A nanobody against a bacterial four helix bundle protein

The surface this nanobody covers on its target, a bacterial four helix bundle protein, runs along the C-terminal helix and takes in a neighbouring loop, its flanking helices and a few residues near the N-terminus. It mixes hydrophobic side chains with lysines, amides and hydroxyls.

Target sequence: MKESLVYEKSFKFAMRIVNLYKYLCKQKNEYILSKQVLRSGTSIGANVKEALQSQSKKDFLSKINISLKEASEINYWLKLLVATNYIDNNISKDILNECNELNKILTSIVKTTKQNLNKVEN

Starting nanobody: QVQLQESGGGLVQPGGSLRLSCAASGFTSDDYEESWVRQAPGEGREWVSSIFSYGGLIFYAKSVKGRFTIARDNVKNTLYLLMDSLKSDDTAVYYCAKFENTDDTYTDSWGQGTQVTVSS

The predicted pose of the binder on its target:
Amino acid sequence: MKESLVYEKSFKFAMRIVNLYKYLCKQKNEYILSKQVLRSGTSIGANVKEALQSQSKKDFLSKINISLKEASEINYWLKLLVATNYIDNNISKDILNECNELNKILTSIVKTTKQNLNKVEN
Amino acid sequence: QVQLQESGGGLVQPGGSLRLSCAASGFTSDDYEESWVRQAPGEGREWVSSIFSYGGLIFYAKSVKGRFTIARDNVKNTLYLLMDSLKSDDTAVYYCAKFENTDDTYTDSWGQGTQVTVSS
Repeated sequence: MKESLVYEKSFKFAMRIVNLYKYLCKQKNEYILSKQVLRSGTSIGANVKEALQSQSKKDFLSKINISLKEASEINYWLKLLVATNYIDNNISKDILNECNELNKILTSIVKTTKQNLNKVEN
Repeated sequence: QVQLQESGGGLVQPGGSLRLSCAASGFTSDDYEESWVRQAPGEGREWVSSIFSYGGLIFYAKSVKGRFTIARDNVKNTLYLLMDSLKSDDTAVYYCAKFENTDDTYTDSWGQGTQVTVSS
């Protein structure tokens, strides 16, 4: 089964987030911020998956915008966890880079989709 | 700047098939969306299908899903639209369009269009 690159990247990111959630629960006894991390970090890929089922440009844009919002939210939570010493900078660097990569890809998709909509009815 | 040239249009009976091609030349970005867009007489433009440079990110308008297939040949730099089970409502001029991002500069390029006519 062929999956889109953005879906594959978002699914791998979600796997990293699940492992981070387990680490925060088991090693840091952190149960509140970790749930926010889990929800937002796994929602990126879930909404990309929904967008792949879209049958209009407007619906596609709506779903990708949701993914972008979740990518921005998880970026905030990860930075907060670093700033409060729940996770090390060195450990978090790859996760933050993956999040930033997803953010860039989703942003570009949103902007090209908007340009397409501006040039085509509906 | 990229230049787009469509081909493959023609007259076909209902239930028939056609393959449209869109050859691209000139400078192109690695960050793009390519689309097929059609326009029937007296109508506005209707989006048909898109493919993004981010591998396998493909989607279709409801009116064509299951009948049309978008594909890309990266070696030939050519976009295709395989149209099966054609209906009279598919009659239109079909355009290819490419929406590119180069260092946060967003541009679009359009071909001249190719006529598809579905009639008995």

All structures and outcomes here are computed predictions, not measurements. Residues are numbered sequentially along each chain, without an antibody numbering scheme. Mutations are always in the binder, and each variant is built on and compared with the working design, the best so far.

1. What does p.Ser35Gly do in CDR1? It is predicted to be strongly damaging. Binder Ser35 hydrogen bonds to target Asn116, and with glycine the complex cannot be modelled reliably. Losing the hydroxyl is a likely cause, though glycine may also loosen the backbone.

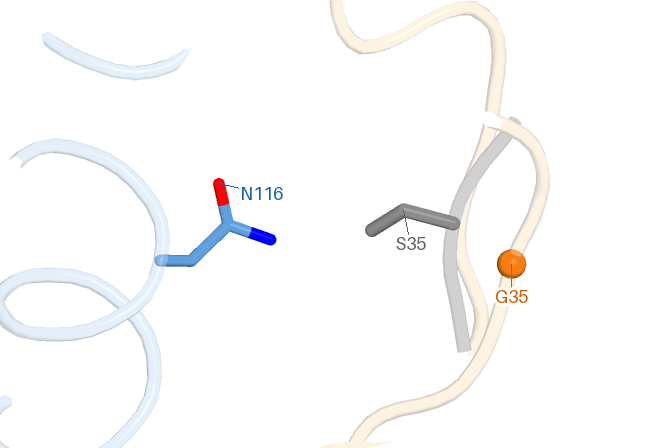
Binder p.Ser35Gly beside target Asn116, with the old side chain in gray, the new in orange and target residues in blue. Throughout, dashed lines are the polar contacts of just the one model drawn; the description keeps to bonds found in a majority of the models.

2. How does p.Leu57Tyr fare in CDR2? The mutation is predicted to be highly deleterious. Binder Leu57 rests against a hydrophobic patch formed by target Leu52, Phe60 and Ile109, whereas the variant finds no convincing placement. A larger ring with a polar tip probably fits that patch poorly.

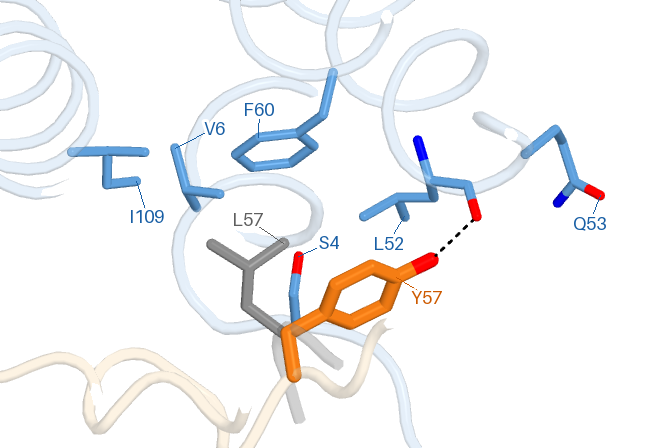
Binder p.Leu57Tyr with target Leu52, Phe60 and Ile109.

3. What if p.Leu57Ile/p.Asp108Ala changes CDR2 and CDR3 together? The pair is predicted to be severely damaging, leaving the binding geometry uncertain. Isoleucine keeps position 57 hydrophobic but branches closer to the backbone. Alanine cannot make binder Asp108's hydrogen bond to target Gln115 or its salt bridge to target Lys119. Either mutation could be responsible.

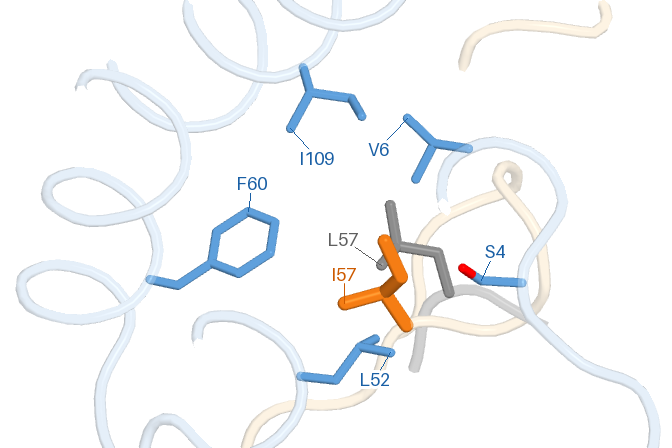
Binder p.Leu57Ile with target Leu52, Phe60 and Ile109.

4. What follows from p.Tyr106Gln in CDR3? It is predicted to be beneficial, and this variant becomes the working design. Tyrosine lay against target Lys111 and Thr112. Glutamine still touches Lys111 and adds hydrogen bonds to its backbone and to target Gln115. Meanwhile, target Thr112 gains a hydrogen bond from binder Glu33 and packing from both Glu33 and binder Phe99. A slim amide seems to suit this polar stretch of helix better than a ring.

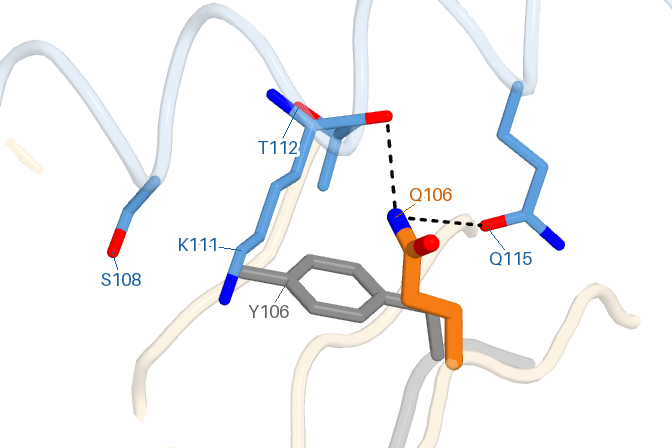
Binder p.Tyr106Gln with target Lys111, Thr112 and Gln115.

5. How does CDR2 respond to p.Gly55Trp? This mutation is predicted to be strongly deleterious. In the working design, binder Gly55 only grazes target Glu3, Ser4 and Leu5, and the variant has no dependable bound structure. Those light contacts explain little; the loop may need glycine's flexibility or lack room for an indole.

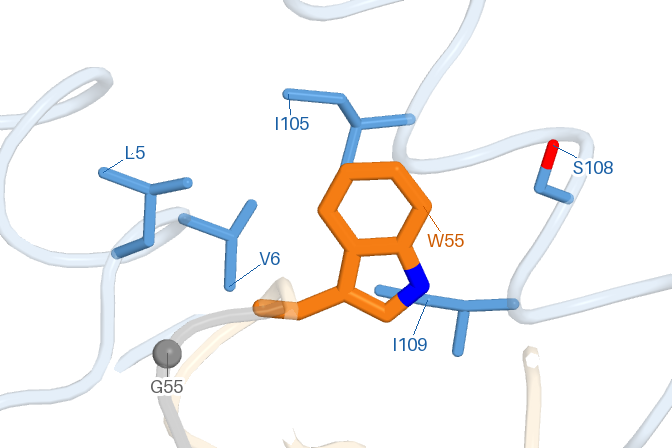
Binder p.Gly55Trp, laid onto the earlier design's pose, near target Leu5, Val6, Ile105 and Ile109.

6. What is the effect of p.Phe99Gln in CDR3? It is predicted to be very damaging. Binder Phe99 lies across target Thr112, Gln115, Asn116 and Lys119, and with glutamine the nanobody's position becomes uncertain. Although these neighbours are polar, their carbon atoms offer a packing surface that a broad ring probably covers better.

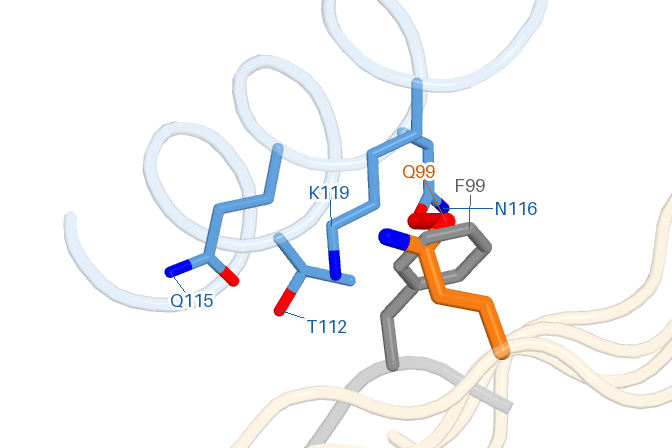
Binder p.Phe99Gln with target Thr112, Gln115, Asn116 and Lys119.

7. What happens with p.Ser35His in CDR1? Histidine is predicted to be highly deleterious. The serine's hydrogen bond to target Asn116 has no identifiable replacement, since no credible complex emerges. Histidine can form hydrogen bonds too, so its bulk or geometry is the likelier problem.

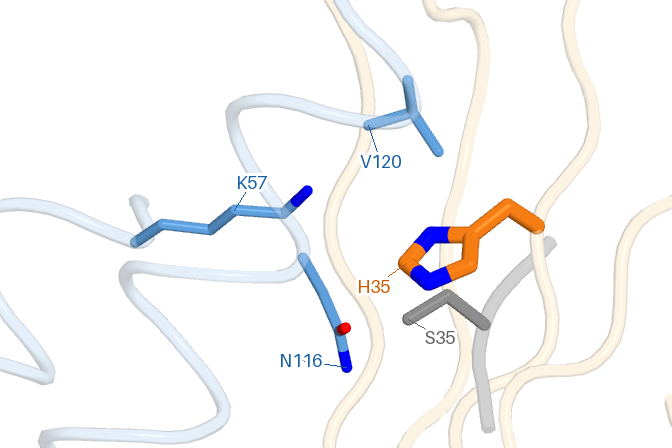
Binder p.Ser35His with target Lys57, Asn116 and Val120.

8. Where does p.Phe52Ala in CDR2 leave the design? It is predicted to be severely damaging. Binder Phe52 presses against target Phe60 and Ile109, and the alanine variant cannot be placed with confidence. A methyl group presumably leaves a gap over this hydrophobic surface.

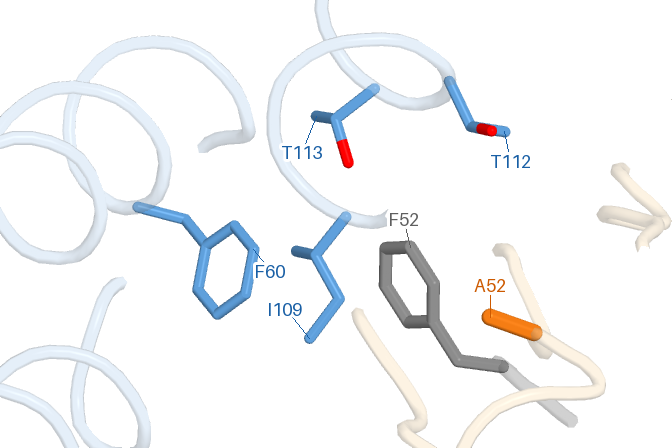
Binder p.Phe52Ala with target Phe60, Ile109, Thr112 and Thr113.

9. What about p.Phe99Leu in CDR3? Leucine is predicted to be strongly deleterious. The phenylalanine spanned the target helix from Thr112 to Lys119, while its replacement yields no trustworthy arrangement. Together with variant 6, this suggests that the ring's size and flatness matter beyond hydrophobicity alone.

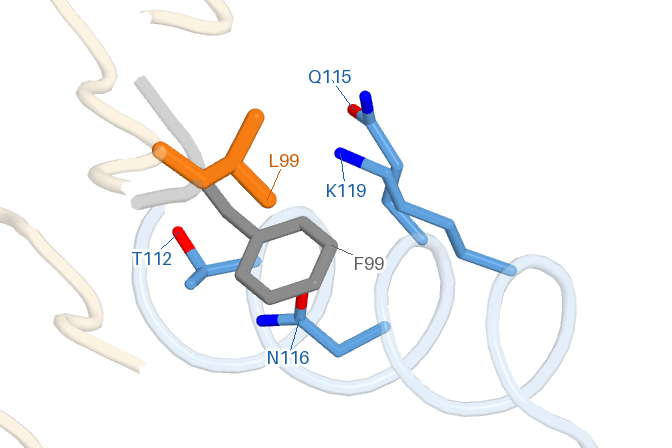
Binder p.Phe99Leu with target Thr112, Gln115, Asn116 and Lys119.

10. How does p.Gly55Thr/p.Asp108Asn, in CDR2 and CDR3, turn out? The combination is predicted to be very damaging, and its contacts remain unresolved. Threonine adds a branched side chain near the target's N-terminus. Asparagine keeps aspartate's shape but lacks the charge that pairs with target Lys119. Their effects cannot be separated here.

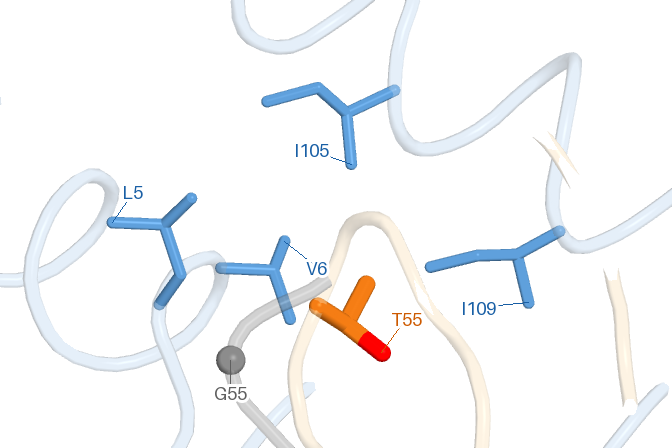
Binder p.Gly55Thr, laid onto the earlier design's pose, near target Leu5, Val6, Ile105 and Ile109.

11. What comes of p.Tyr54Arg/p.Gln106Tyr in CDR2 and CDR3? It is predicted to be highly deleterious. Binder Tyr54 packed against target Ile105, Ser108 and Ile109 and hydrogen bonded to that serine; arginine merely skims this region. The restored Tyr106 touches target Lys111 and Thr112 but lacks glutamine's hydrogen bonds. Binder Glu33 also loses its hold on target Thr112, and binder Arg45 its bond to the backbone of target Lys119. These losses apparently outweigh new backbone bonds elsewhere, and both mutations may contribute.

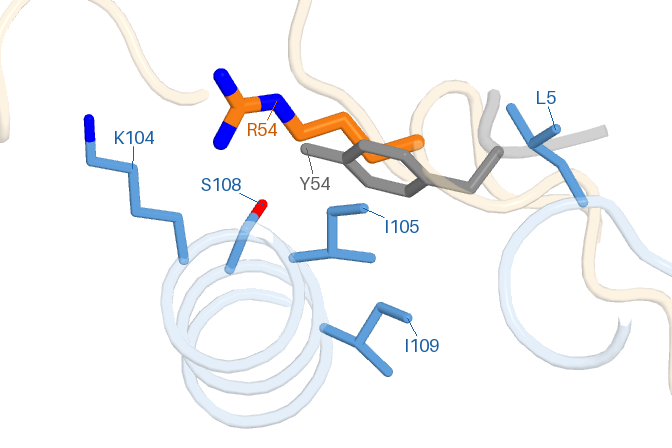
Binder p.Tyr54Arg with target Lys104, Ile105, Ser108 and Ile109.

12. How does CDR3 take p.Gln106Phe/p.Thr107Asp? The pair is predicted to be damaging. Phenylalanine leans on target Gln115 but cannot reproduce glutamine's hydrogen bonds. Binder Thr107 only brushed that same residue, and aspartate makes no lasting contact. Binder Glu33 again loses target Thr112, which fits a preference for glutamine over a ring at position 106, although the added charge may also matter.

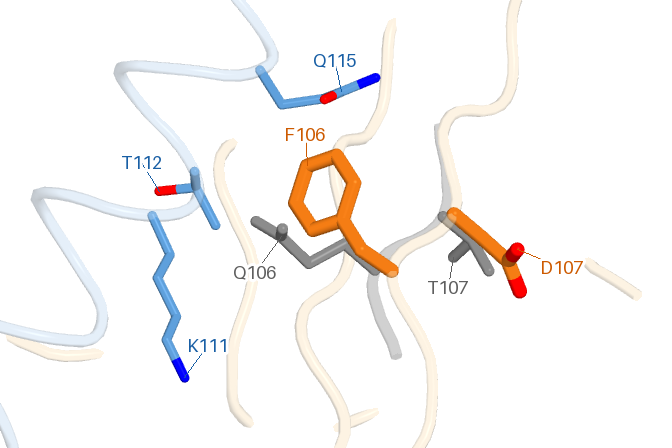
Binder p.Gln106Phe/p.Thr107Asp with target Lys111, Thr112 and Gln115.

13. What does p.Asp108Tyr do in CDR3? It is predicted to be severely deleterious. Binder Asp108 hydrogen bonds to target Gln115 and forms a salt bridge with target Lys119; tyrosine gives no well-defined complex. This single mutation suggests that a compact acid is preferred, consistent with variants 3 and 10, though it changes size as well as charge.

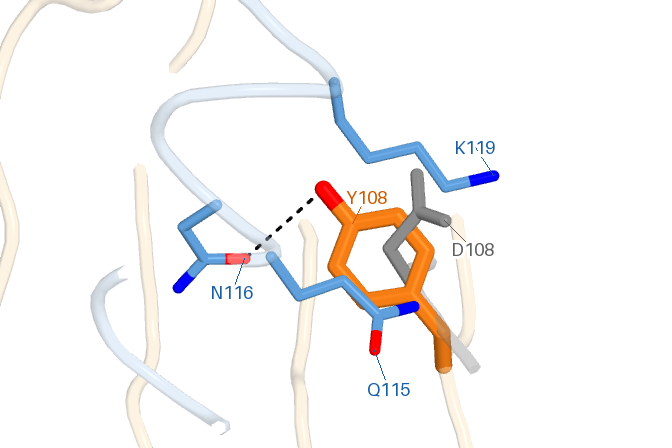
Binder p.Asp108Tyr with target Gln115, Asn116 and Lys119.

14. What happens with p.Phe52Tyr/p.Phe59Val in CDR2? The pair is predicted to be advantageous, and both mutations enter the working design. Binder Tyr52 keeps the ring's packing against target Phe60 and Ile109 while adding hydrogen bonds to target Lys57 and Thr113. Binder Val59 still touches target Phe60 but gives up phenylalanine's contact with target Lys57. Elsewhere, binder Phe99 and Asp108 lose their packing against target Lys119. The new hydroxyl is a plausible source of the gain, but neither mutation is tested alone.

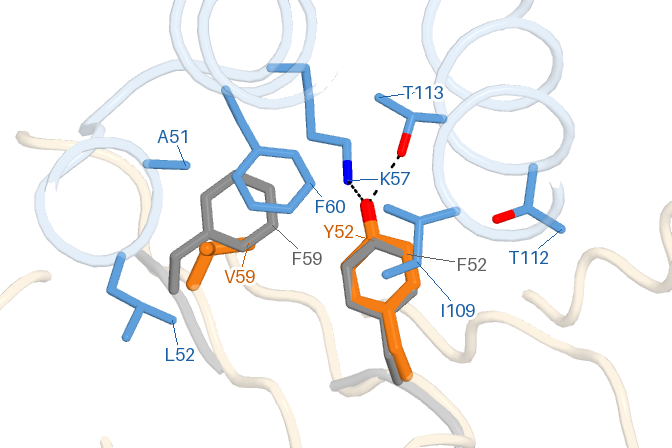
Binder p.Phe52Tyr/p.Phe59Val with target Lys57, Phe60, Ile109 and Thr113.

15. How does p.Ser35Tyr fare in CDR1? It is predicted to be strongly damaging. Tyrosine touches target Asn116 without serine's hydrogen bond, and binder Glu33 loses both its packing there and its bond to target Thr112. The ring may crowd this polar network. With the glycine and histidine results, this points to a need for a small side chain that can hydrogen bond.

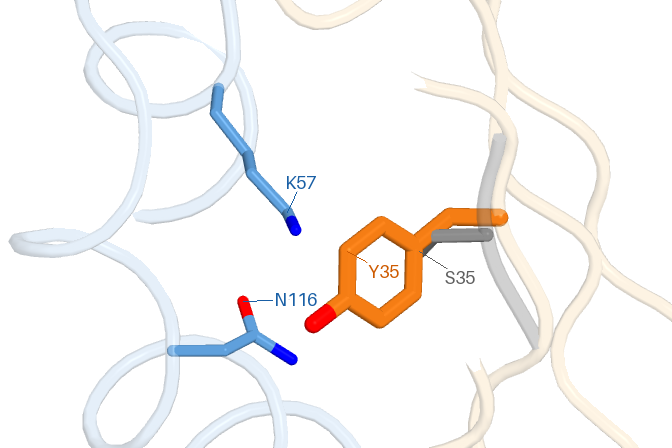
Binder p.Ser35Tyr with target Lys57 and Asn116.

16. What is the effect of p.Leu57Lys in CDR2? Lysine is predicted to be highly deleterious. Binder Leu57 now sits against target Ser4, Val6, Leu52 and Phe60, and the variant has no reliable docking arrangement. Burying a charge among these mostly nonpolar neighbours is probably costly.

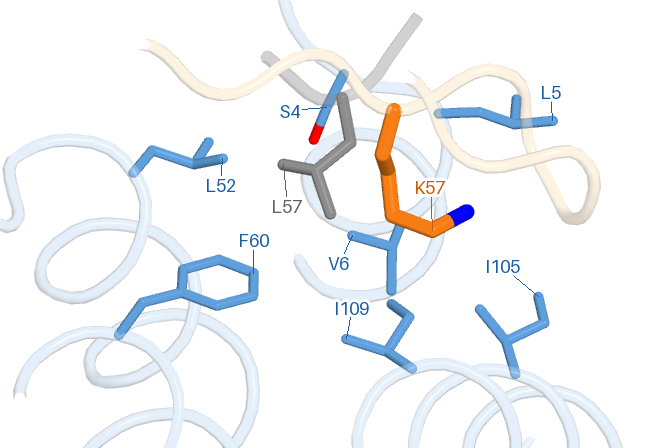
Binder p.Leu57Lys with target Ser4, Val6, Leu52 and Phe60.

17. What follows from p.Tyr54Asp/p.Leu57Val in CDR2? The combination is predicted to be beneficial and is carried forward. Position 54 trades tyrosine's contacts with target Ile105, Ser108 and Ile109 for packing against target Leu5 and a hydrogen bond to the backbone of target Val6. Binder Val57 keeps target Leu52 and Phe60 but releases Ser4 and Val6. Binder Phe99 and Asp108 also regain their packing against target Lys119. The shorter valine may give aspartate room to reach the backbone, but the gain belongs to the pair.

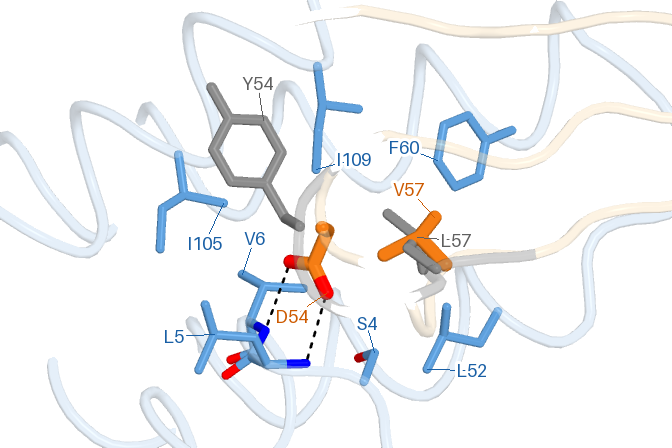
Binder p.Tyr54Asp/p.Leu57Val with target Leu5, Val6, Leu52 and Phe60.

The best design overall is variant 17, which carries p.Phe52Tyr/p.Tyr54Asp/p.Leu57Val/p.Phe59Val/p.Tyr106Gln. Relative to the start, this set is predicted to be strongly advantageous, and its interface is modelled with confidence.

Final nanobody: QVQLQESGGGLVQPGGSLRLSCAASGFTSDDYEESWVRQAPGEGREWVSSIYSDGGVIVYAKSVKGRFTIARDNVKNTLYLLMDSLKSDDTAVYYCAKFENTDDTQTDSWGQGTQVTVSS

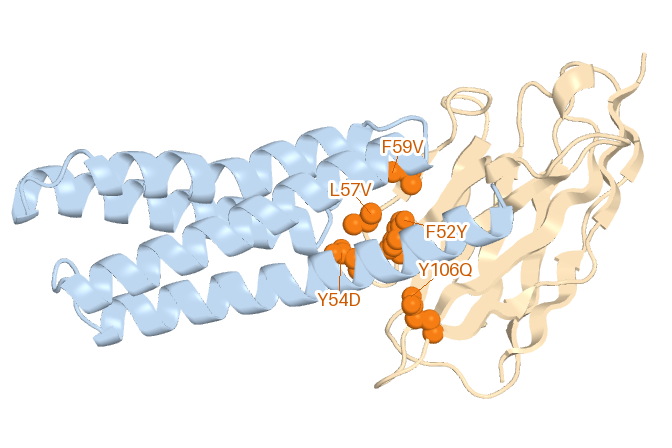
The whole final complex, with the target pale blue, the binder pale orange and side chains that differ from the start as orange spheres.

Along the target's C-terminal helix, the predictions favor a small hydroxyl at binder position 35 for target Asn116, an aromatic ring at 99 across the helix face, an amide at 106 for target Lys111 and Gln115, and an acid at 108 for target Lys119. Binder Glu33 links this helix to target Lys57, although no variant tests it.

Around target Phe60, they favor a ring at binder position 52 and compact nonpolar side chains at 57 and 59, with polar groups reaching hydrogen-bond partners at the edges. Binder Tyr52 with Val59, and Asp54 with Val57, are supported only as pairs. The predictions also favor keeping binder Gly55, and argue against glycine or bulky residues at 35, tyrosine or lysine at 57, removing the rings at 52 or 99, returning a ring to 106, and giving up the acid at 108.